# Side-chain replacements in a minibinder against a Ger(x)C spore germination protein

The target is a Ger(x)C family spore germination C-terminal domain-containing protein from Bacillaceae, and the sequence used may represent a single domain of it.

Target sequence: MVSTSWEKEKKAIAYKVMRQKTKVSATLTNGKPKLSISTRAEGDIAEVKVPVDLTDPHVIKKIEKELEKEIKSEIEKAVQQAQKDKSDIFGFGEVVHRTDPKAWKKIEKEWDDRTFAELDVDVKVEALIRRTGLVNNSLHTTLKKEGE

The site lies where a helix, a strand and a loop of the target meet. The helix presents Glu74, Ile75, Lys77, Ala78 and Gln81, the strand Gln20 and Thr22, and the loop Ser87, Asp88, Ile89 and Phe90. The binder is a helical protein of 78 residues.

Starting design: SSLEEERERYMKKIKKAMKKMSPEELKRVLLLLKMLYNSFQDDEDKKRGRKKKDEDDEMRELYAEEIIELLKELRARQ

Here is the predicted structure of the unmutated complex.
């Protein structure tokens, strides 16, 4: 379950990831690795705590962008925590190893304590809302009437 | 075997790191691990809308065990 803010209300919208695919790849420039994490998530709106019109495609797209920011932030924080602890618990070293075995031999011995701890990690997220589920009720459309 | 010794060193390292994490940090690490192995399944038990007040210590222990099992699966795939 992923929650994001809507305008000024924290954790106003809950999103349940139903399917996702995450890919990890590495590139090396002069033996220095850079890691890329790419995630595509598809899911449903599980809960809404604020008045919002889920039938409006512009609202849906804006929620998707907020979800993408939140998921990206959570991934970045997880990576940063492992880097702070100097423990490659995600196996990024093996990705670098498979990508460039020659470069890996030069950095392998100090991987956790040096290269991984300072690793440049780029995170990209796409989040798609497939269903609004049980939160599609008349209260959300009442605000449209009042604004007309 | 040297593979088992390597797994044991790795698990000891992970356990030590996880003891230093807050429950929120552990949740993030576990989420990313699950995403990496495409282990997201339907989350039907979480659909019941249970409040998550002071359960942090129990959740920390649960996430630690789950992370260890996922890491064992990762090593076995290689």
């Amino acid at each position: 379950m992923v929650s994001t803010s809507w305008e000024k209300e924290k954790k106003a919208i809950a999103y349940k990831v139903m399917r996702q695919k995450t890919k990890v790849s590495a590139t090396l420039t002069n033996g220095k690795p850079k890691l890329s994490i790419s995630t595509r998530a598809e899911g449903d709106i599980a809960e809404v705590k604020v008045p919002v019109d889920l039938t409006d495609p512009h609202v849906i797209k804006k929620i998707e962008k907020e979800l993408e920011k939140e998921i990206k932030s959570e991934i970045e924080k997880a990576v940063q925590q492992a880097q702070k602890d100097k423990s490659d618990i995600f196996g990024f070293g093996e990705v670098v190893h498979r990508t460039d075995p020659k470069a890996w031999k030069k950095i392998e011995k100090e991987w956790d304590d040096r290269t991984f701890a300072e690793l440049d990690v780029d995170v990209k997220v796409e989040a798609l809302i497939r269903r609004t589920g049980l939160v599609n009720n008349s209260l959300h459309t009442t605000l449209k009437k009042e604004g007309e | 075997s040297s593979l088992e010794e390597e797994r044991e060193r790795y698990m000891k390292k992970i356990k030590k790191a996880m003891k230093k994490m807050s429950p929120e940090e552990l949740k993030r690490v576990l989420l990313l691990l699950k995403m990496l192995y495409n282990s997201f399944q339907d989350d039907e038990d979480k659909k019941r809308g249970r409040k998550k007040k002071d359960e942090d210590d129990e959740m920390r222990e649960l996430y630690a065990e789950e992370i260890i099992e996922l890491l064992k699966e990762l090593r076995a795939r290689q």

The binder's first helix reaches the target loop through Tyr10, Lys13 and Ile14. Its second helix lays Val29, Leu32, Leu33 and Leu36 against target Phe90, with Glu25, Arg28 and Met35 contacting the neighbouring helix and strand. All structures and binding outcomes here are computed predictions, with no measured affinity behind them. Each mutant is made from and compared with the reference, the best design up to that point.

## Y10V and L36T

With Y10V and L36T, the predicted interface is far less stable. In the reference, binder Tyr10 hydrogen-bonds to the backbone of target Asp88 and Ile89, and Leu36 rests against target Thr22 and Phe90. The mutant cannot be placed reliably on the target. Valine lacks the hydroxyl and threonine offers less nonpolar surface, so either replacement could be responsible.

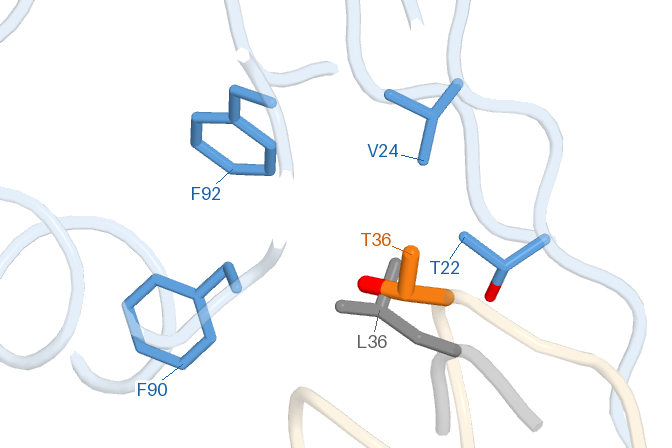
L36T beside target Thr22, Val24, Phe90 and Phe92, with the old side chain gray, the new one orange and target residues blue. Each close-up shows one of several predicted models, with close polar atoms joined by dashes; the text goes by what most predictions agree on, which may be fewer bonds.

## D43L and L74S

The predicted change in binding for D43L with L74S is negligible. Neither binder position, in the third and fourth helices respectively, touches the target consistently before or after, which probably explains the tolerance. The reference is kept.

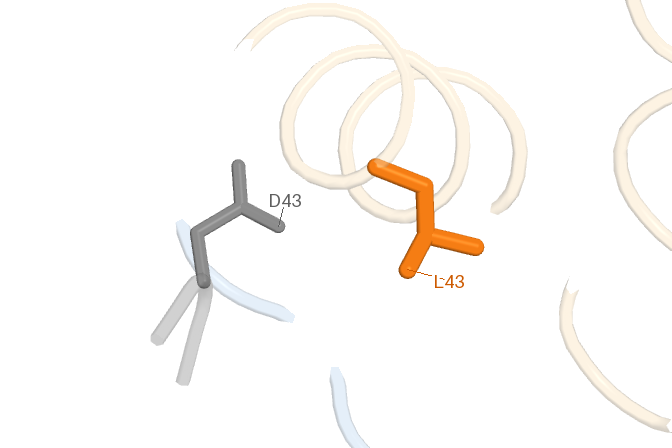
D43L, with the old binder laid onto the new pose and no target residue near enough to draw.

## R28K and D42N

The R28K and D42N mutant is modelled as a roughly equivalent binder. Binder Arg28 lies against target Glu74, Lys77 and Ala78, forming a salt bridge with the glutamate. In a shifted pose, Lys28 only grazes this helix, while binder position 42 remains without a regular partner. The salt bridge may be worth little because it also holds a positive charge near target Lys77.

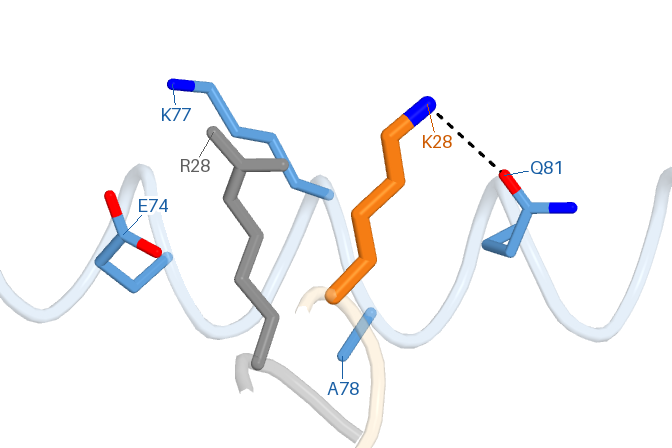
R28K with target Glu74, Lys77, Ala78 and Gln81.

## R28I and N38D

The mutant carrying R28I and N38D should bind about as well as the reference. Binder Ile28 keeps contact with target Lys77 and Ala78, giving up both the salt bridge and the like-charge pairing. Loop residue 38 only brushes target Gln20 in either form. The binder settles a little differently, and a charge at position 28 appears dispensable.

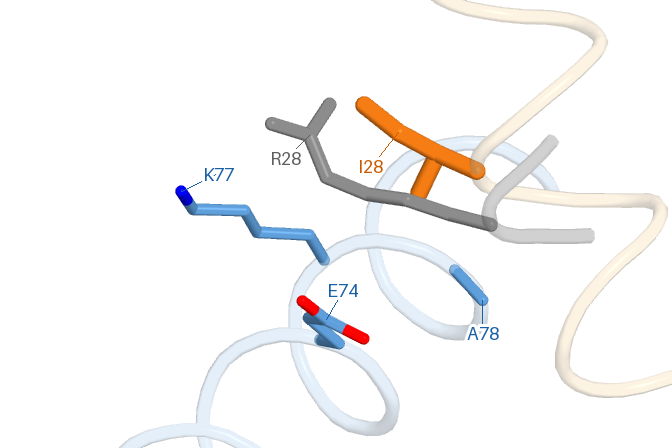
R28I with target Glu74, Lys77 and Ala78.

## E25R and L36A

E25R with L36A greatly weakens the predicted interaction, and no dependable binding mode emerges. The first replacement reverses a charge beside target Gln81, and the second removes most of the side chain that meets target Thr22 and Phe90. Both mutants that shrink binder Leu36 fare badly, suggesting that its bulk matters, although each carries a second change.

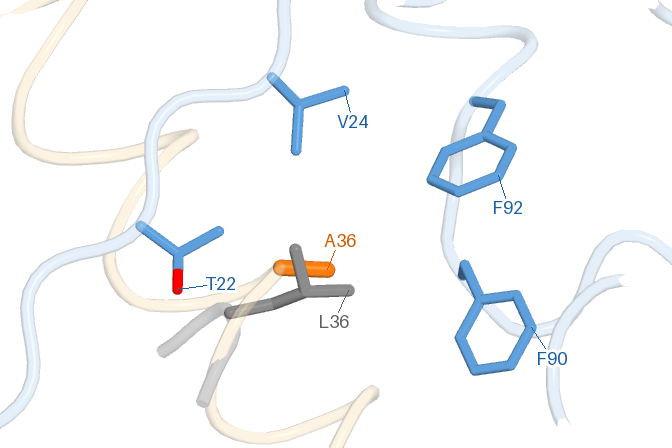
L36A with target Thr22, Val24, Phe90 and Phe92.

## I14L and N38F

After I14L and N38F, the interface is plausibly as stable as before, though the pose moves. Binder Leu14 covers target Ile89 as isoleucine does, consistent with a nonpolar contact that accepts either shape. Binder Phe38 hydrogen-bonds to target Gln20 through its backbone, which requires no aromatic ring.

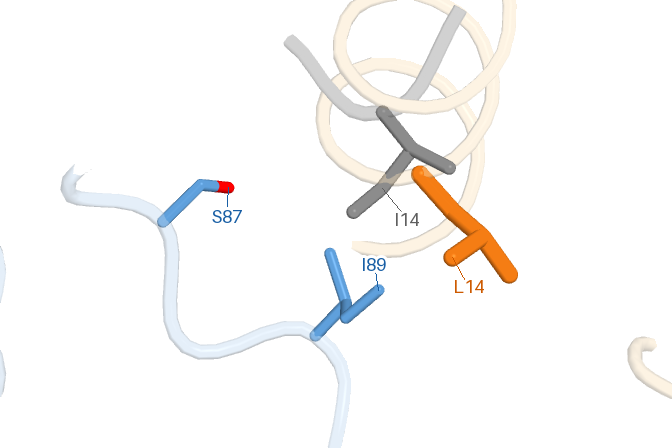
I14L with target Ser87 and Ile89.

## L32D

For L32D, the computed change in binding is a large decrease, and the mutant finds no credible position on the target. Binder Leu32 sits among target Ile75, Ala78 and Phe90. Aspartate there would have to shed its water without gaining a compensating partner, the likely reason that this single replacement costs so much.

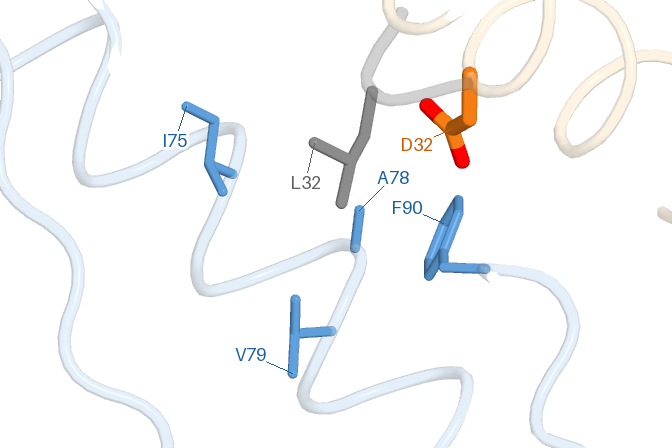
L32D with target Ile75, Ala78, Val79 and Phe90.

## M35L and S39D

The M35L and S39D mutant is predicted to be a stronger binder and becomes the reference. Binder Leu35 retains methionine's backbone hydrogen bond to target Gln20 and its contacts with Gln20, Thr39 and Ile75. Binder residue 39 has no lasting contact in either form. As the pose adjusts, binder Phe40 meets target Val17, and Tyr10 and Lys13 add contacts with the target loop. The less flexible leucine may help, but the two replacements cannot be separated.

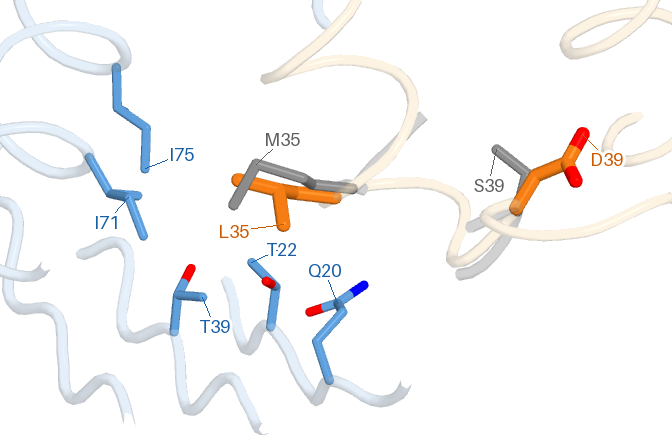
M35L and S39D with target Gln20, Thr22, Thr39, Ile71 and Ile75.

## E25N and R28M

With E25N and R28M, the binder is expected to hold the target far less tightly. Binder Asn25 exchanges glutamate's packing against target Gln81 for a hydrogen bond. Met28 still touches target Glu74 and Lys77 but loses Ala78 and the salt bridge, and binder Tyr10 and Lys13 lose packing against the target loop. Since isoleucine is tolerated at position 28, lost charge there seems an insufficient explanation, and the shorter residue 25 may contribute.

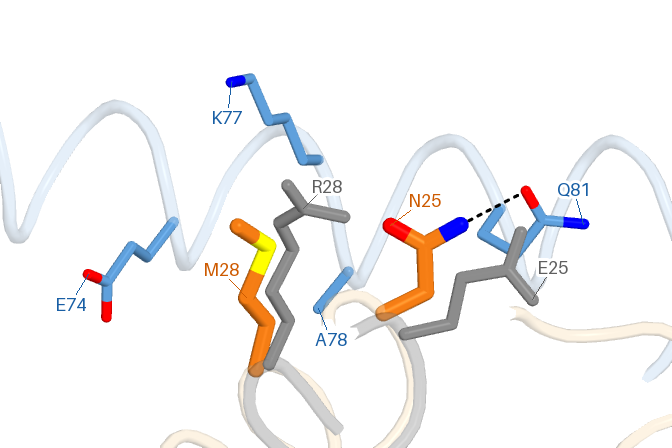
E25N and R28M with target Glu74, Lys77, Ala78 and Gln81.

## E25Q

E25Q preserves the predicted interaction. Binder Gln25 keeps glutamate's length and its packing against target Gln81, and adds a hydrogen bond to that residue. Reach may therefore matter more here than negative charge. The reference retains Glu25.

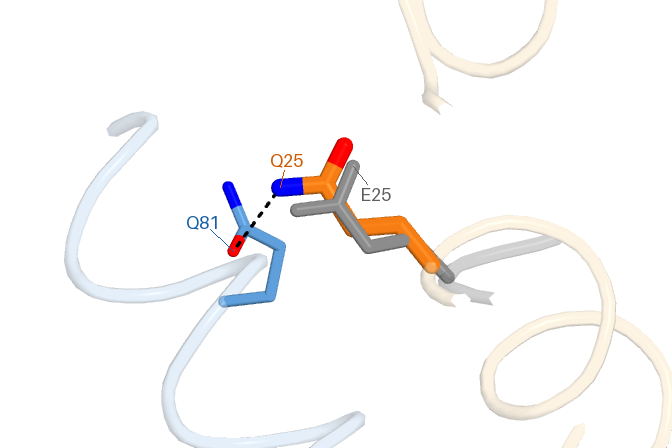
E25Q with target Gln81.

## L32Y and L35M

L32Y with L35M gives a modelled interface that is far less stable, with no well-defined placement. Binder Leu32 normally contacts target Ile75, Ala78 and Phe90, and Leu35 contacts Gln20, Thr39 and Ile75. Because methionine at 35 is compatible with the starting complex, suspicion falls mainly on tyrosine, which would carry a hydroxyl into nonpolar surroundings.

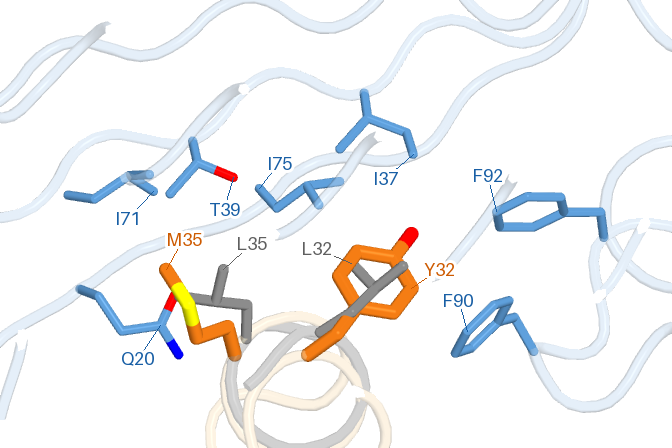
L32Y and L35M with target Gln20, Ile37, Thr39, Ile71, Ile75, Phe90 and Phe92.

## N38T

N38T produces essentially no change in predicted binding. Binder Asn38 hydrogen-bonds to target Gln20 in the current reference, and Thr38 does so through its backbone. Together with the aspartate and phenylalanine mutants, this suggests that the loop position asks little of its side chain. Asn38 is retained.

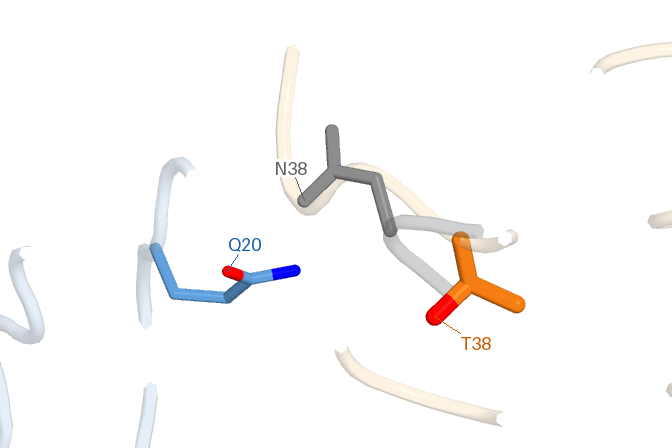
N38T with target Gln20.

## L71K

The L71K mutant is computed to be a stronger binder and becomes the reference. Binder position 71, in the fourth helix, has no persistent target contact as leucine or lysine. Elsewhere, binder Tyr10 regains a hydrogen bond to the target Asp88 backbone, Leu31 meets target Glu74, and the Glu55 backbone bonds to target Arg98, while some packing against the target loop disappears. The effect is presumably indirect, and the contacts do not reveal its cause.

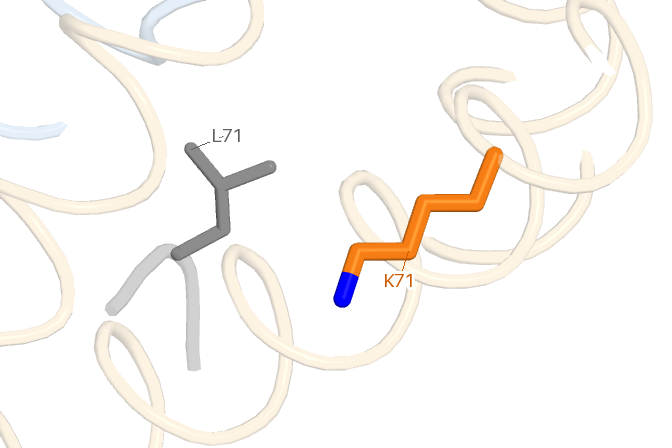
L71K, with the old binder laid onto the new pose and no target residue within drawing range.

## V29I and L33F

The mutant with V29I and L33F should bind far less tightly than the reference. Binder Ile29 adds target Ala78 to valine's contacts with Ile89 and Phe90, and Phe33 adds Ile89 to leucine's contact with Phe90. However, the hydrogen bonds from binder Tyr10 to target Asp88 and from binder Glu55 to target Arg98 are lost. The added bulk may crowd the target loop, so that extra contact comes with a poorer fit.

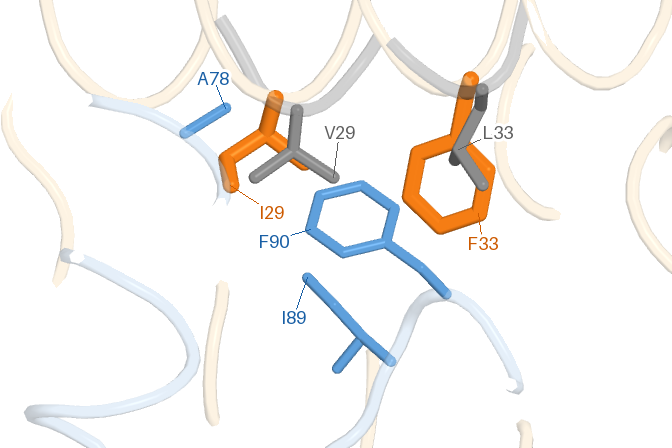
V29I and L33F with target Ala78, Ile89 and Phe90.

## L32F and D42W

L32F with D42W leaves the predicted interaction about as strong, and neither is carried forward. Binder Phe32 keeps target Ile75 and Phe90, loses Ala78, and reaches Ile37, Val79 and Phe92. Position 42 still has no consistent partner. The pocket evidently has room for a ring, which points to polarity rather than size as the difficulty with tyrosine.

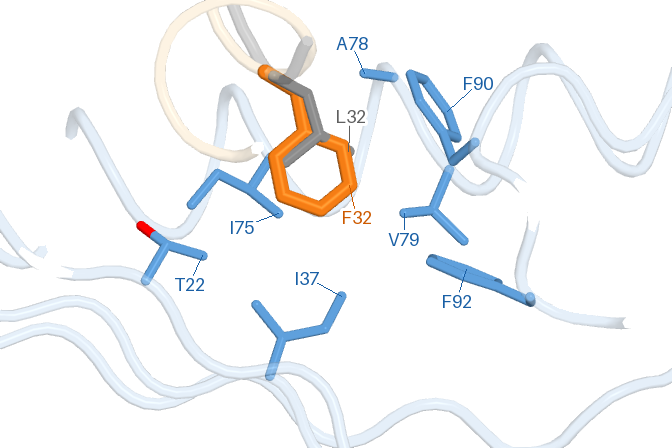
L32F with target Thr22, Ile37, Ile75, Ala78, Val79, Phe90 and Phe92.

## K13Y and D43L

After K13Y and D43L, the interface is plausibly less stable. Binder Lys13 only skims target Asp112 in this reference, whereas Tyr13 lies against Ser87 and Asp112 and hydrogen-bonds to Asp112 and the Lys86 backbone. Binder position 43 again lacks a regular contact. The new contacts do not account for the decline, although removing a positive charge near an aspartate may play a part.

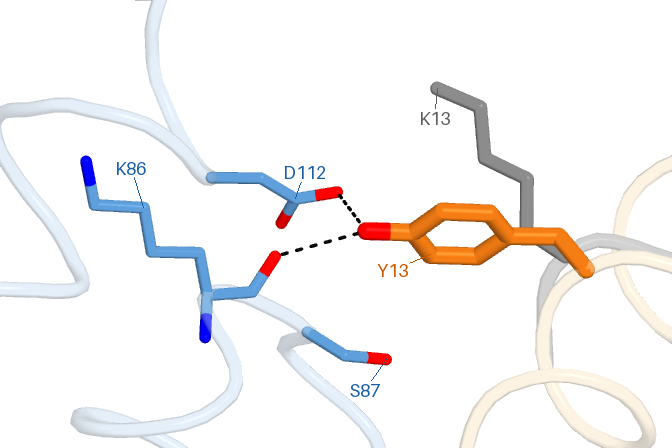
K13Y with target Lys86, Ser87 and Asp112.

## V29I and L31F

For V29I with L31F, predicted binding increases, and the mutant becomes the reference. Binder Ile29 extends valine's contacts with target Ile89 and Phe90 to Ala78 and Gln81, and Phe31 takes leucine's place against target Glu74. Binder Arg28 leaves its salt bridge with Glu74, and the vicinity of Lys77, to hydrogen-bond with target Gln81. Neither replacement can be credited alone, but the result suggests that Phe33 was the liability in the earlier V29I mutant.

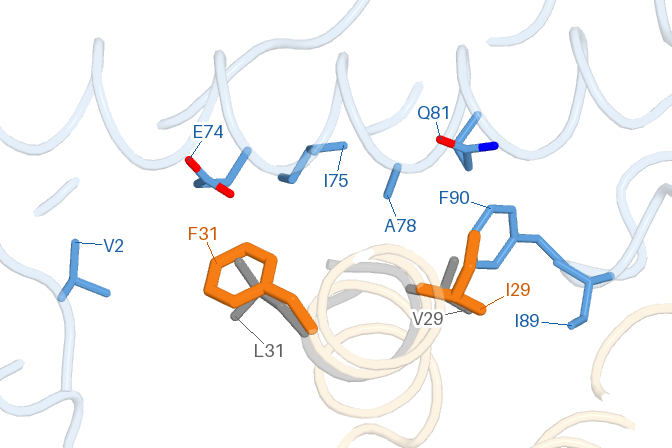
V29I and L31F with target Val2, Glu74, Ile75, Ala78, Gln81, Ile89 and Phe90.

## K20R and M21N

The K20R and M21N mutant is predicted to be a weaker binder, so the reference stands. Binder Lys20 has no regular contact, and Met21 only grazes target Asp85 and Ile89. Arg20 hydrogen-bonds to the Asp85 backbone, and Asn21 to Gln81 and Asp85. Meanwhile binder Tyr10 loses its bonds to the backbone of target Asp88 and Gly91, and Met18 leaves target Ile89. New bonds at the exposed rim apparently fail to repay a looser hold on the loop.

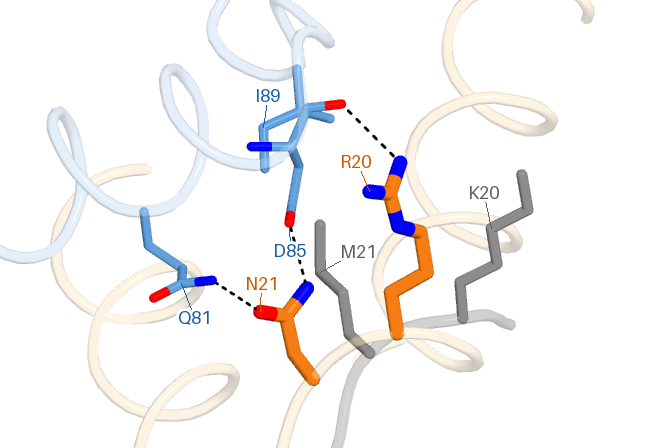
K20R and M21N with target Gln81, Asp85 and Ile89.

## The resulting design and the requirements of the site

The best design carries V29I, L31F, M35L, S39D and L71K. It is predicted to bind far better than the starting design, and its interface is modelled with confidence.

Final design: SSLEEERERYMKKIKKAMKKMSPEELKRILFLLKLLYNDFQDDEDKKRGRKKKDEDDEMRELYAEEIIELKKELRARQ

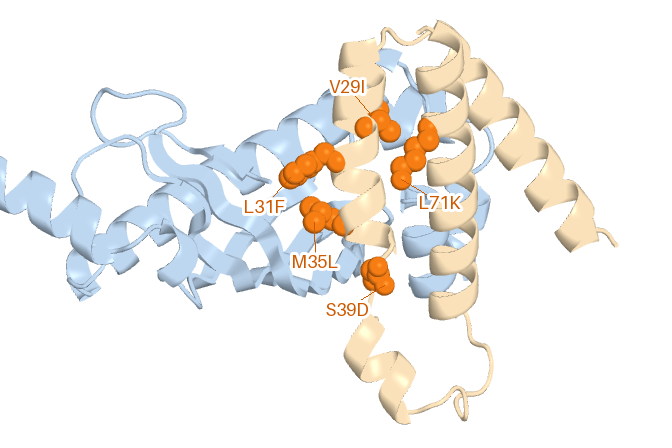
The final complex, with the target pale blue, the binder pale orange and side chains that differ from the start as orange spheres.

The predictions favor a nonpolar core in the binder's second helix, fitted around target Ile75, Ala78, Ile89 and Phe90. Binder position 32 suits leucine or phenylalanine, and positions 33 and 36 appear best left as leucine. Ile29, Phe31 and Leu35 complete this surface, though each arrives as part of a pair.

Around the core, the favored design keeps binder Tyr10 bonded to the target loop backbone, an aliphatic residue at 14 against target Ile89, and Lys13 paired with target Asp112. Position 25 suits glutamate or glutamine, both long enough to lie against target Gln81, while positions 28 and 38 are more permissive. The binder's fourth helix also meets target Ile89, Phe90, Glu94 and Arg98, through residues whose preferences are untested, and lysine is favored at 71 despite making no steady contact.

The predictions argue against charge or a hydroxyl at binder position 32 and, less certainly, against shrinking Leu36 or enlarging Leu33. They also discourage adding hydrogen bonds at the rim at the expense of the hold on the target loop.